# An antibody Fv against the flagellar chaperone FliS

The target was FliS, a flagellar secretion chaperone from Thermoanaerobacteraceae. The site combined a hydrophobic helical surface with an adjoining acidic stretch. All structures and binding outcomes here were computed, not measured.

Target sequence: MAKKDNLHDQYLQTAVATAPPGRLLLMLYDGVIGFLSRAVDALESRNYEEANRFIVRAQEIVSELISTLDMEYEIAQALHKLYDYFNRRLIEANVKKDSTPIHEVQGYLRELREIWAKAVVTVGAGAAPPPHAAGMEV

Starting Fv: VH: EVQLQQSGPELVKPGASVKMSCKASGYFFLFYNMHWNKQSHGKSLEWIGYILPLLLITGYNHKFKGKATLTVDKSSSTAYMDVRTLTSEDSAVYYCGRSGKKEIDYWGQGTTLTVSS VL: DVLMTQTPLSLPVSLGDQASISCRSSQTLLDSNGNNGLEWYLQKPGQSPKLLIYKASNLASGVPDRFSGSGSGTDFTLKISRVEAEDLGVYYCFQSLHSPRTFGGGTKLEIK

Predicted starting complex, target first:
């Protein structure tokens, strides 16, 4: 499990560094969703140290999404509030060792991910999608 | 290339409703506000309101609340405006326009609405 | 509602002249970030409006540098250093800070 997680993380880091901006956004969403799934599995196994690690990794990616928002875009305020809500719910899940808030956040992330995916197909992955800044870097 | 293609001219009777469209292409439709503006013949423009397609957030000019309704079809990247209970005062050219950062940087070609008995 | 007052209403010019159009708002358009929510549009006959200036002074993409915008707060000016035939039409200022967003009454730039 730890070795598999390390290989996944290395692949994700390499793919992020080389991805066009539209694909980069989708990869960050997939990373958050993936870490939250592992956090749920860890909670079911009562492995609270692993659950904490995966929840914190997910929050780091959500914080990356927040940090790349261009607040000059009108939509950025709404997205910032939504991402802040995700982090608050993930903190609650980690403190209470409760997967219910994780499932809620994953639900929103999956819906947004599908919306982004359709937009990237329609417009092309080479464009930097507002309100996230072009050239997002990890 | 950003394009906003509006539906064709409308000739309608008083008391009816009309629904006009604005089809967007060349950008991330869901992440930009779509505005609607009215221009009566020989007059300035009036801002009607906006819709943000991602979250279906709307904002209306109080003068048009209850008169105009803004909607979108996410799958076709199309914004709609429904104008109800038409009178001759509603005769105008109606423009859609998008914004990302407040300024309306791309405009549709306009839809002419004529309300006549 | 924020009242936007443009002067003059009609501005006859000869080609090559400098033109100056004033826009005054009934409330400040300066936001908490130090930006003015003030745009200028040109509507040529039979066309939709086209963005010229945003944030009071920034030229939109593709707009010639003979256009300039200035002012802050409640008083704004659009200048054209050398009027060309394609500049003719109606100029509107627009405030995007306050709801409802409001247009000025327009200034028609026309040949003498």
């Amino acid at each position: 499990m730890a070795k598999k997680d390390n290989l996944h993380d290395q692949y994700l880091q390499t793919a992020v560094a080389t991805a066009p901006p539209g694909r980069l956004l989708l990869m960050l969403y997939d990373g958050v969703i993936g870490f939250l799934s592992r956090a749920v599995d860890a909670l079911e196994s009562r492995n609270y140290e692993e659950a904490n690690r995966f929840i914190v990794r997910a929050q780091e990616i959500v914080s990356e999404l927040i940090s790349t928002l261009d607040m000059e875009y009108e939509i950025a305020q709404a997205l910032h509030k939504l991402y802040d809500y995700f982090n608050r719910r993930l903190i609650e899940a980690n403190v209470k060792k409760d997967s219910t808030p994780i499932h809620e956040v994953q639900g929103y992330l999956r819906e947004l991910r599908e919306i982004w995916a359709k937009a990237v197909v329609t417009v092309g992955a080479g464009a930097a999608p507002p309100p996230h800044a072009a050239g997002m870097e990890v | 290339e950003v394009q906003l293609q509006q539906s064709g001219p409308e000739l309608v009777k008083p008391g009816a409703s009309v629904k006009m469209s604005c089809k967007a292409s060349g950008y991330f439709f869901l992440f930009y506000n779509m505005h609607w503006n009215k221009q009566s013949h020989g007059k300035s423009l009036e801002w009607i309101g906006y819709i943000l397609p991602l979250l279906l957030i709307t904002g209306y000019n109080h003068k048009f609340k209850g008169k105009a309704t803004l909607t979108v079809d996410k799958s076709s990247s199309t914004a709609y405006m429904d104008v109800r209970t038409l009178t001759s005062e509603d005769s105008a050219v109606y423009y859609c326009g998008r914004s990302g950062k407040k300024e309306i940087d791309y405009w549709g070609q306009g839809t002419t609405l004529t309300v006549s008995s | 509602d924020v009242l936007m007052t443009q002067t003059p209403l009609s501005l006859p010019v000869s080609l090559g002249d400098q033109a100056s159009i004033s826009c005054r708002s009934s409330q400040t358009l300066l936001d908490s970030n130090g930006n003015n929510g003030l745009e200028w549009y040109l509507q040529k006959p039979g066309q939709s409006p086209k963005l010229l200036i945003y944030k009071a002074s920034n030229l939109a993409s593709g707009v010639p540098d003979r256009f300039s915008g200035s002012g802050s707060g409640t008083d704004f000016t659009l200048k054209i250093s050398r009027v060309e035939a394609e500049d003719l039409g109606v100029y509107y200022c627009f405030q995007s800070l306050h709801s409802p967003r409001t247009f000025g009454g327009g200034t028609k730039l026309e040949i003498k």

Numbering runs sequentially along each chain rather than following an antibody scheme, and binder residues are marked heavy or light. Each trial was built on the best design so far and compared with it.

## CDR-H3 and the edge of CDR-H1

Trial 1 made heavy G100P in CDR-H3, where the glycine formed a backbone-to-backbone hydrogen bond with target E74. The mutation was expected to lower affinity sharply. No reliable pose emerged. Proline lacks an amide hydrogen and restricts the backbone, and either could have disrupted that bond.

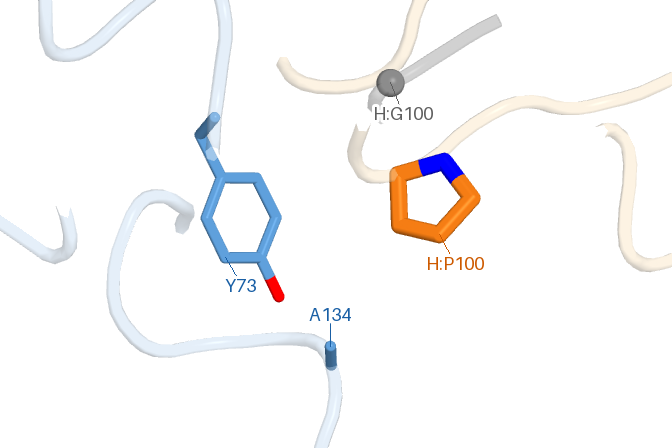
Heavy G100P near target Y73 and A134, with the old side chain gray, the new one orange and target residues blue. Dashes in these pictures mark polar contacts in a single prediction; the discussion ignores those that don't recur across predictions.

In trial 2, heavy Y27F changed a CDR-H1 tyrosine that only grazed target V123. The complex showed essentially unchanged predicted binding, so the starting design stayed. The phenylalanine found no lasting contact, suggesting that the hydroxyl had contributed little.

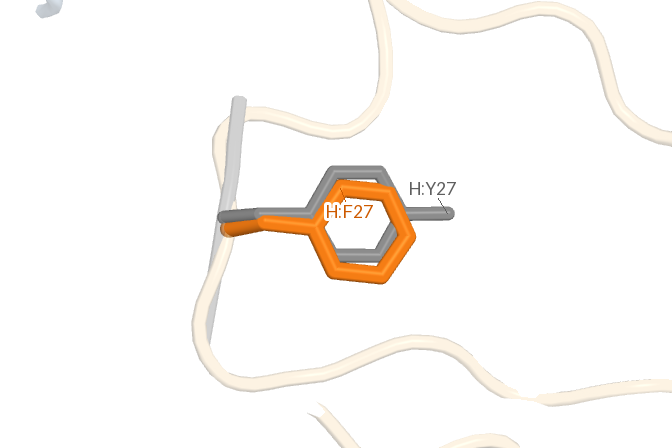
Heavy Y27F, with the old binder laid onto the new pose and no target residue close enough to draw.

## CDR-H2 and the target helices

Trial 3 combined heavy L52F/S99A. The leucine rested against target I75, and the serine hydrogen-bonded to target E74. The variant was predicted to bind far less tightly than the best design so far, and could not be docked with confidence. Crowding by the ring or loss of the hydroxyl could each have been responsible.

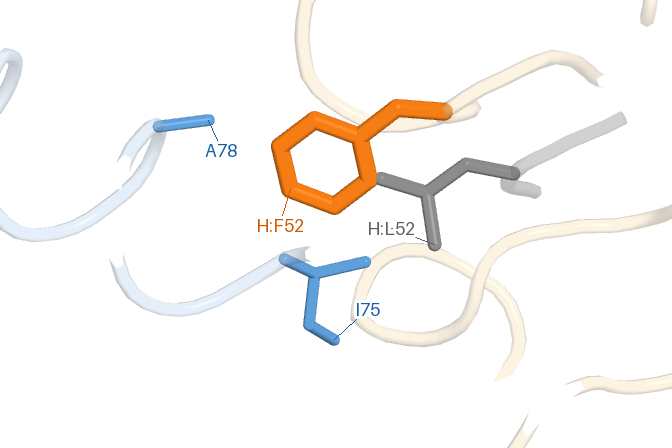
Heavy L52F beside target I75 and A78.

Trial 4 tested heavy L30G/L54P. Both leucines touched target I115, and heavy L54 also met target I75. The pair was expected to lower affinity, and the pose became uncertain. Lost hydrophobic surface or altered loop shape may have been the cause.

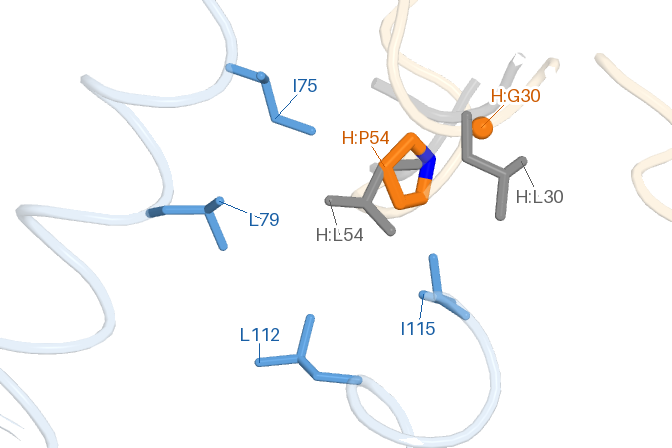
Heavy L30G/L54P near target I75, L79, L112 and I115.

Trial 5 made heavy L54I, again replacing the leucine against target I75 and I115. The complex showed improved predicted binding and became the best design so far. Isoleucine kept those partners and added target L112 and W116. Since the two side chains are isomers, the gain probably came from a better-fitting shape.

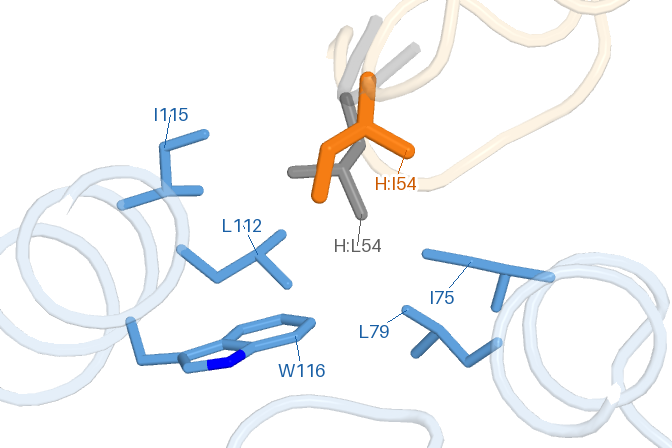
Heavy L54I among target I75, L79, L112, I115 and W116.

## The loops around target E74

Trial 6 placed heavy G100K at the glycine bonded to the backbone of target E74. The variant was predicted to bind much less tightly and had no dependable pose. Despite the acidic surroundings, lysine was probably too long for a position so close to the target backbone.

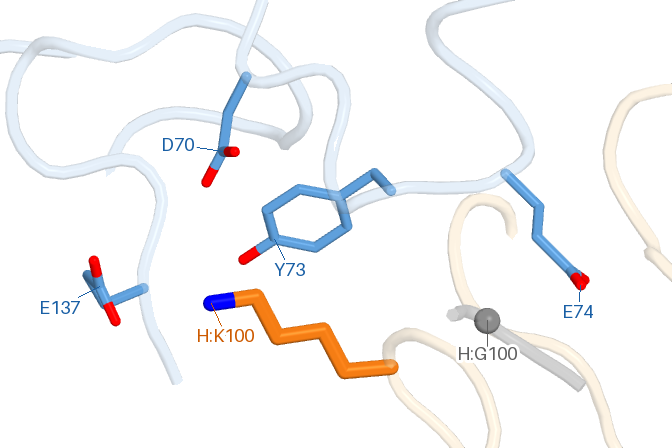
Heavy G100K near target D70, Y73, E74 and E137.

Trial 7 paired heavy G100A, at the same backbone contact, with light S99T, at a CDR-L3 serine with no steady partner. The mutations were expected to raise affinity, and both were carried forward. Alanine preserved the hydrogen bond and added packing against target Y73, while the threonine stayed out of contact. A methyl group filling a small gap was the likelier explanation, although neither mutation was tested alone.

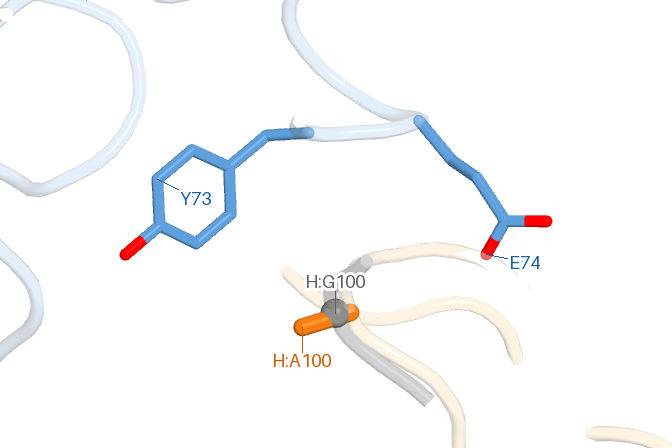
Heavy G100A beside target Y73 and E74.

Trial 8 joined heavy L52I to light R101Q. The leucine lay against target I75, and the arginine formed a salt bridge with target E74. Predicted binding was severely impaired, with no trustworthy pose. Glutamine cannot supply the positive charge, but the heavy-chain mutation could also have accounted for the loss.

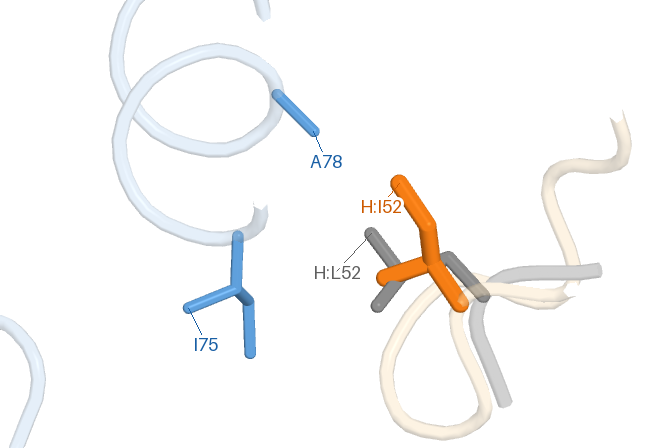
Heavy L52I near target I75 and A78.

Trial 9 combined heavy N33Y/K101M with light R101K. Heavy N33 hydrogen-bonded to target E74, light R101 paired with its charge, and heavy K101 lay along target E72 and Y73. The variant was predicted to bind far less tightly, and its placement was unresolved. Added bulk, a lost charge and a shorter cation may all have disturbed this polar cluster.

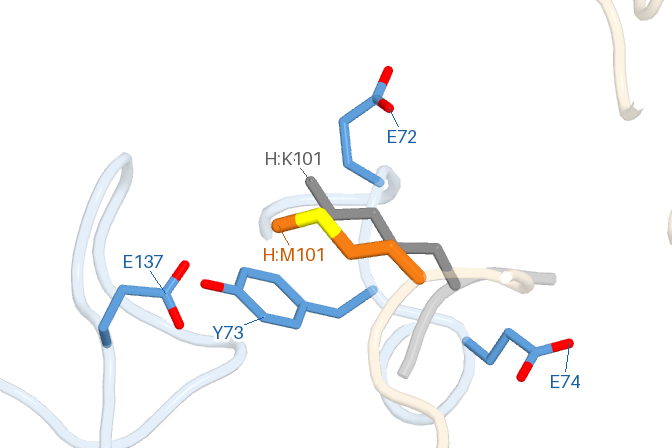
Heavy K101M near target E72, Y73, E74 and E137.

Trial 10 made heavy N33H alone, at the CDR-H1 asparagine that both packed against and hydrogen-bonded to target E74. It was expected to lower affinity. Histidine still touched the glutamate, and heavy K102 gained contact with it, but the hydrogen bond disappeared. The ring probably could not reproduce the geometry of the smaller amide.

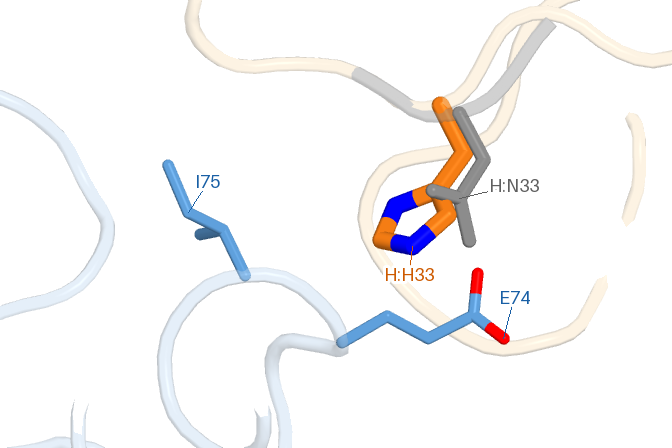
Heavy N33H beside target E74 and I75.

## The hydrophobic rim and CDR-H3

Trial 11 tested heavy F28L/L30F/K101R. Heavy F28 covered target A119, T122 and V123, heavy L30 touched target I115, and heavy K101 met target E72 and Y73. The complex showed impaired predicted binding. Heavy L28 exchanged target V123 for P130, and the other two positions kept their partners. Elsewhere, the binder gained contact with target P131, but heavy I54 lost target W116 and heavy F31 lost target P129. The shift may have traded central packing for less useful contacts at the edge.

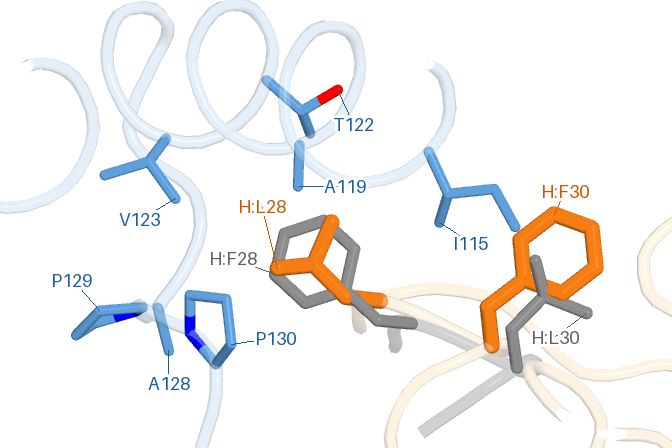
Heavy F28L/L30F near target I115, A119, T122, V123 and A128 to P130.

Trial 12 introduced heavy F28I/I57V/K102G. The phenylalanine lay on target A119, T122 and V123, while the isoleucine only brushed target A78 and the lysine brushed target E74. The variant was predicted to bind more tightly and became the best design so far. Heavy I28 made only light contact with target A119 and heavy V57 had no steady partner, but heavy G102 formed a backbone hydrogen bond to target E74. Glycine may have let the loop settle around the glutamate, though its effect was not isolated.

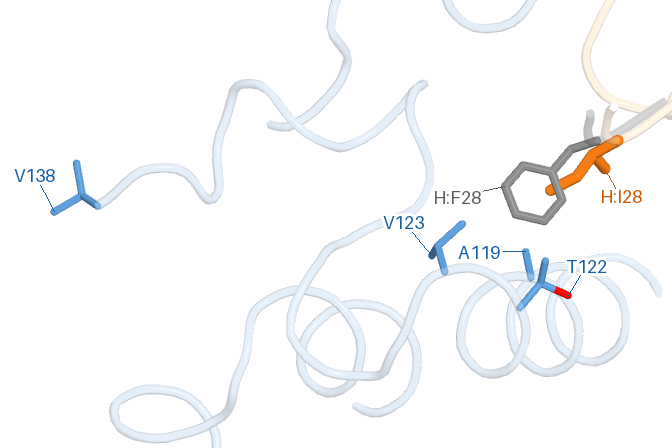
Heavy F28I near target A119, T122, V123 and V138.

Trial 13 made heavy L30M/L55F, replacing leucines on target I115 and on target A78 and L82, respectively. The pair was expected to lower affinity. The phenylalanine additionally reached target L79 and L112, but the methionine only skimmed target I115. Heavy I54 lost target L112 and W116, and heavy F31 lost target P130, although heavy I28 packed more closely. The larger ring may have displaced a better-placed neighbor.

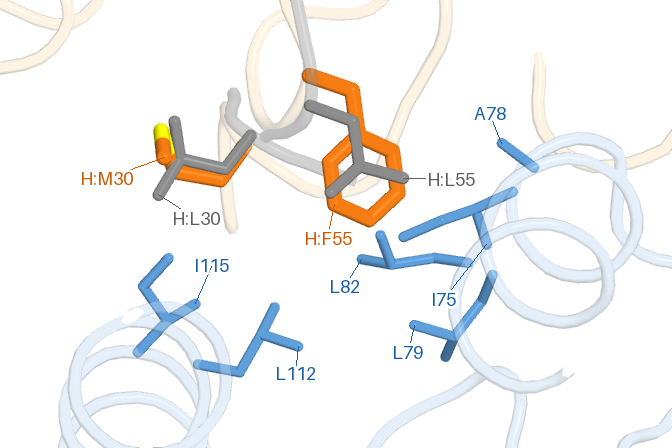
Heavy L30M/L55F among target I75, A78, L79, L82, L112 and I115.

Trial 14 combined heavy I28F/S99D, changing the isoleucine that grazed target A119 and the serine bonded to target E74. Predicted binding was greatly impaired, and no credible pose was found. Earlier designs had accommodated heavy F28, which pointed toward the aspartate.

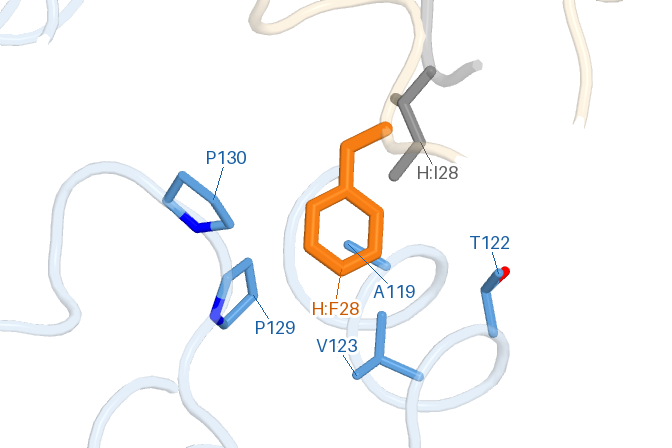
Heavy I28F near target A119, T122, V123, P129 and P130.

Trial 15 tested heavy S99D alone, at that same hydrogen bond to target E74. The variant was predicted to bind far less tightly and also lacked a reliable pose, so this mutation sufficed for a large loss. It probably failed by replacing a hydrogen-bond donor with a negative charge facing the glutamate.

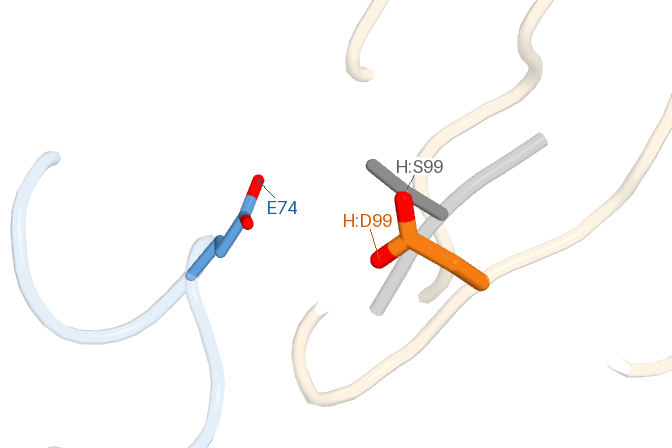
Heavy S99D beside target E74.

## Side chains against target I75

Trial 16 made heavy L52I by itself, at the leucine resting on target I75. It was expected to lower affinity substantially. Isoleucine kept that contact, but heavy F31 lost target I75 and I115, and heavy N33 no longer packed against target E74. Branching nearer the backbone may have pushed CDR-H1 out of place. The same substitution had been favorable at heavy position 54, so its effect depended on the local fit.

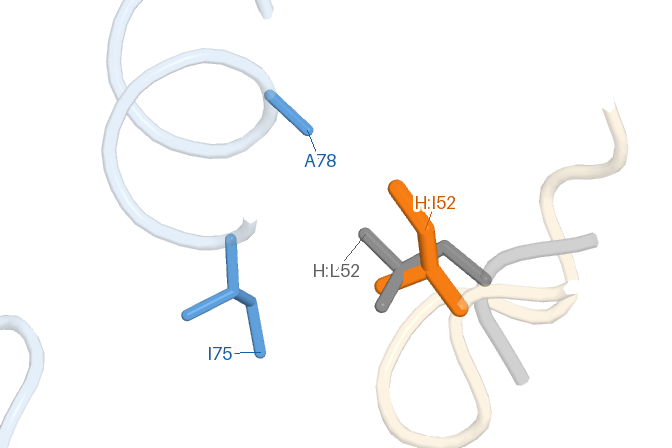
Heavy L52I alone, beside target I75 and A78.

Trial 17 made heavy F31W, where the phenylalanine nestled among target I75, I115, W116, A119 and P130. The complex showed markedly impaired predicted binding. Tryptophan kept most of those partners, losing target I115 and gaining target P129. The larger ring may have fitted poorly, but this modest change in contacts did not explain the size of the loss.

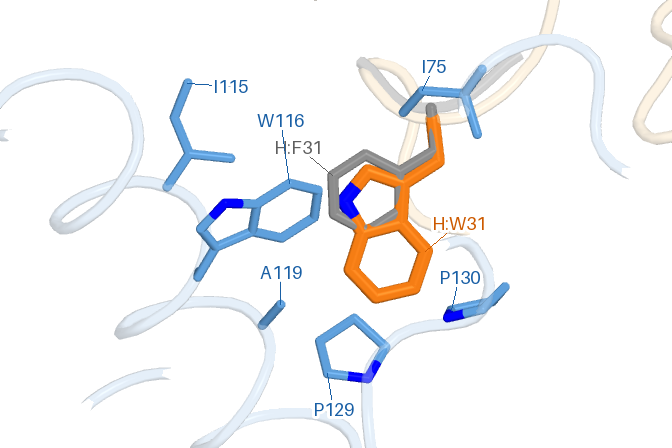
Heavy F31W among target I75, I115, W116, A119, P129 and P130.

## The complete interface

The best design overall came from trial 12 and carried heavy F28I/L54I/I57V/G100A/K102G with light S99T. It was predicted to bind far better than the starting Fv, with a confidently modelled interface.

Final Fv: VH: EVQLQQSGPELVKPGASVKMSCKASGYIFLFYNMHWNKQSHGKSLEWIGYILPILLVTGYNHKFKGKATLTVDKSSSTAYMDVRTLTSEDSAVYYCGRSAKGEIDYWGQGTTLTVSS VL: DVLMTQTPLSLPVSLGDQASISCRSSQTLLDSNGNNGLEWYLQKPGQSPKLLIYKASNLASGVPDRFSGSGSGTDFTLKISRVEAEDLGVYYCFQSLHTPRTFGGGTKLEIK

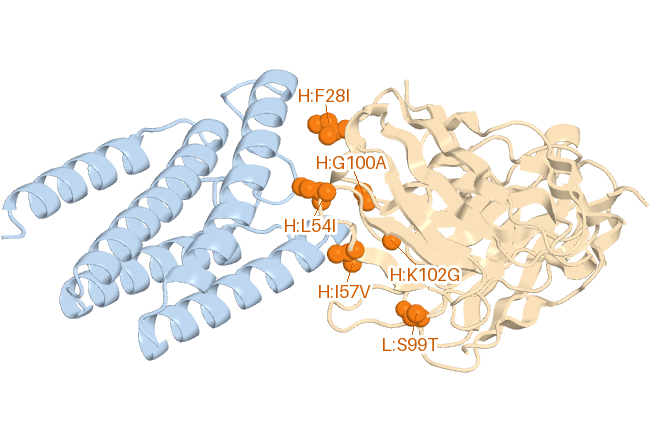
The final complex, with the target pale blue, the binder pale orange and side chains differing from the start as orange spheres.

## What the predictions favor

The predictions favored surrounding target E74 with compact hydrogen-bond donors at heavy N33 and S99, a positive charge at light R101, and backbone bonds from heavy A100 and G102. Heavy K101 complemented this cluster by packing along target Y73 and forming a salt bridge with target E72. Proline or lysine at heavy 100, aspartate at heavy 99 and histidine at heavy 33 were each disfavored.

On the helical surface around target I75, L112, I115 and W116, they favored closely fitted hydrophobic side chains: phenylalanine at heavy 31, leucine at heavy 52 and isoleucine at heavy 54. Tryptophan at heavy 31 and isoleucine at heavy 52 carried large predicted penalties. The leucines at heavy 30 and 55 also stayed, though they were only changed in combinations. Extra bulk was best avoided where it gained outer contacts at the expense of this central packing.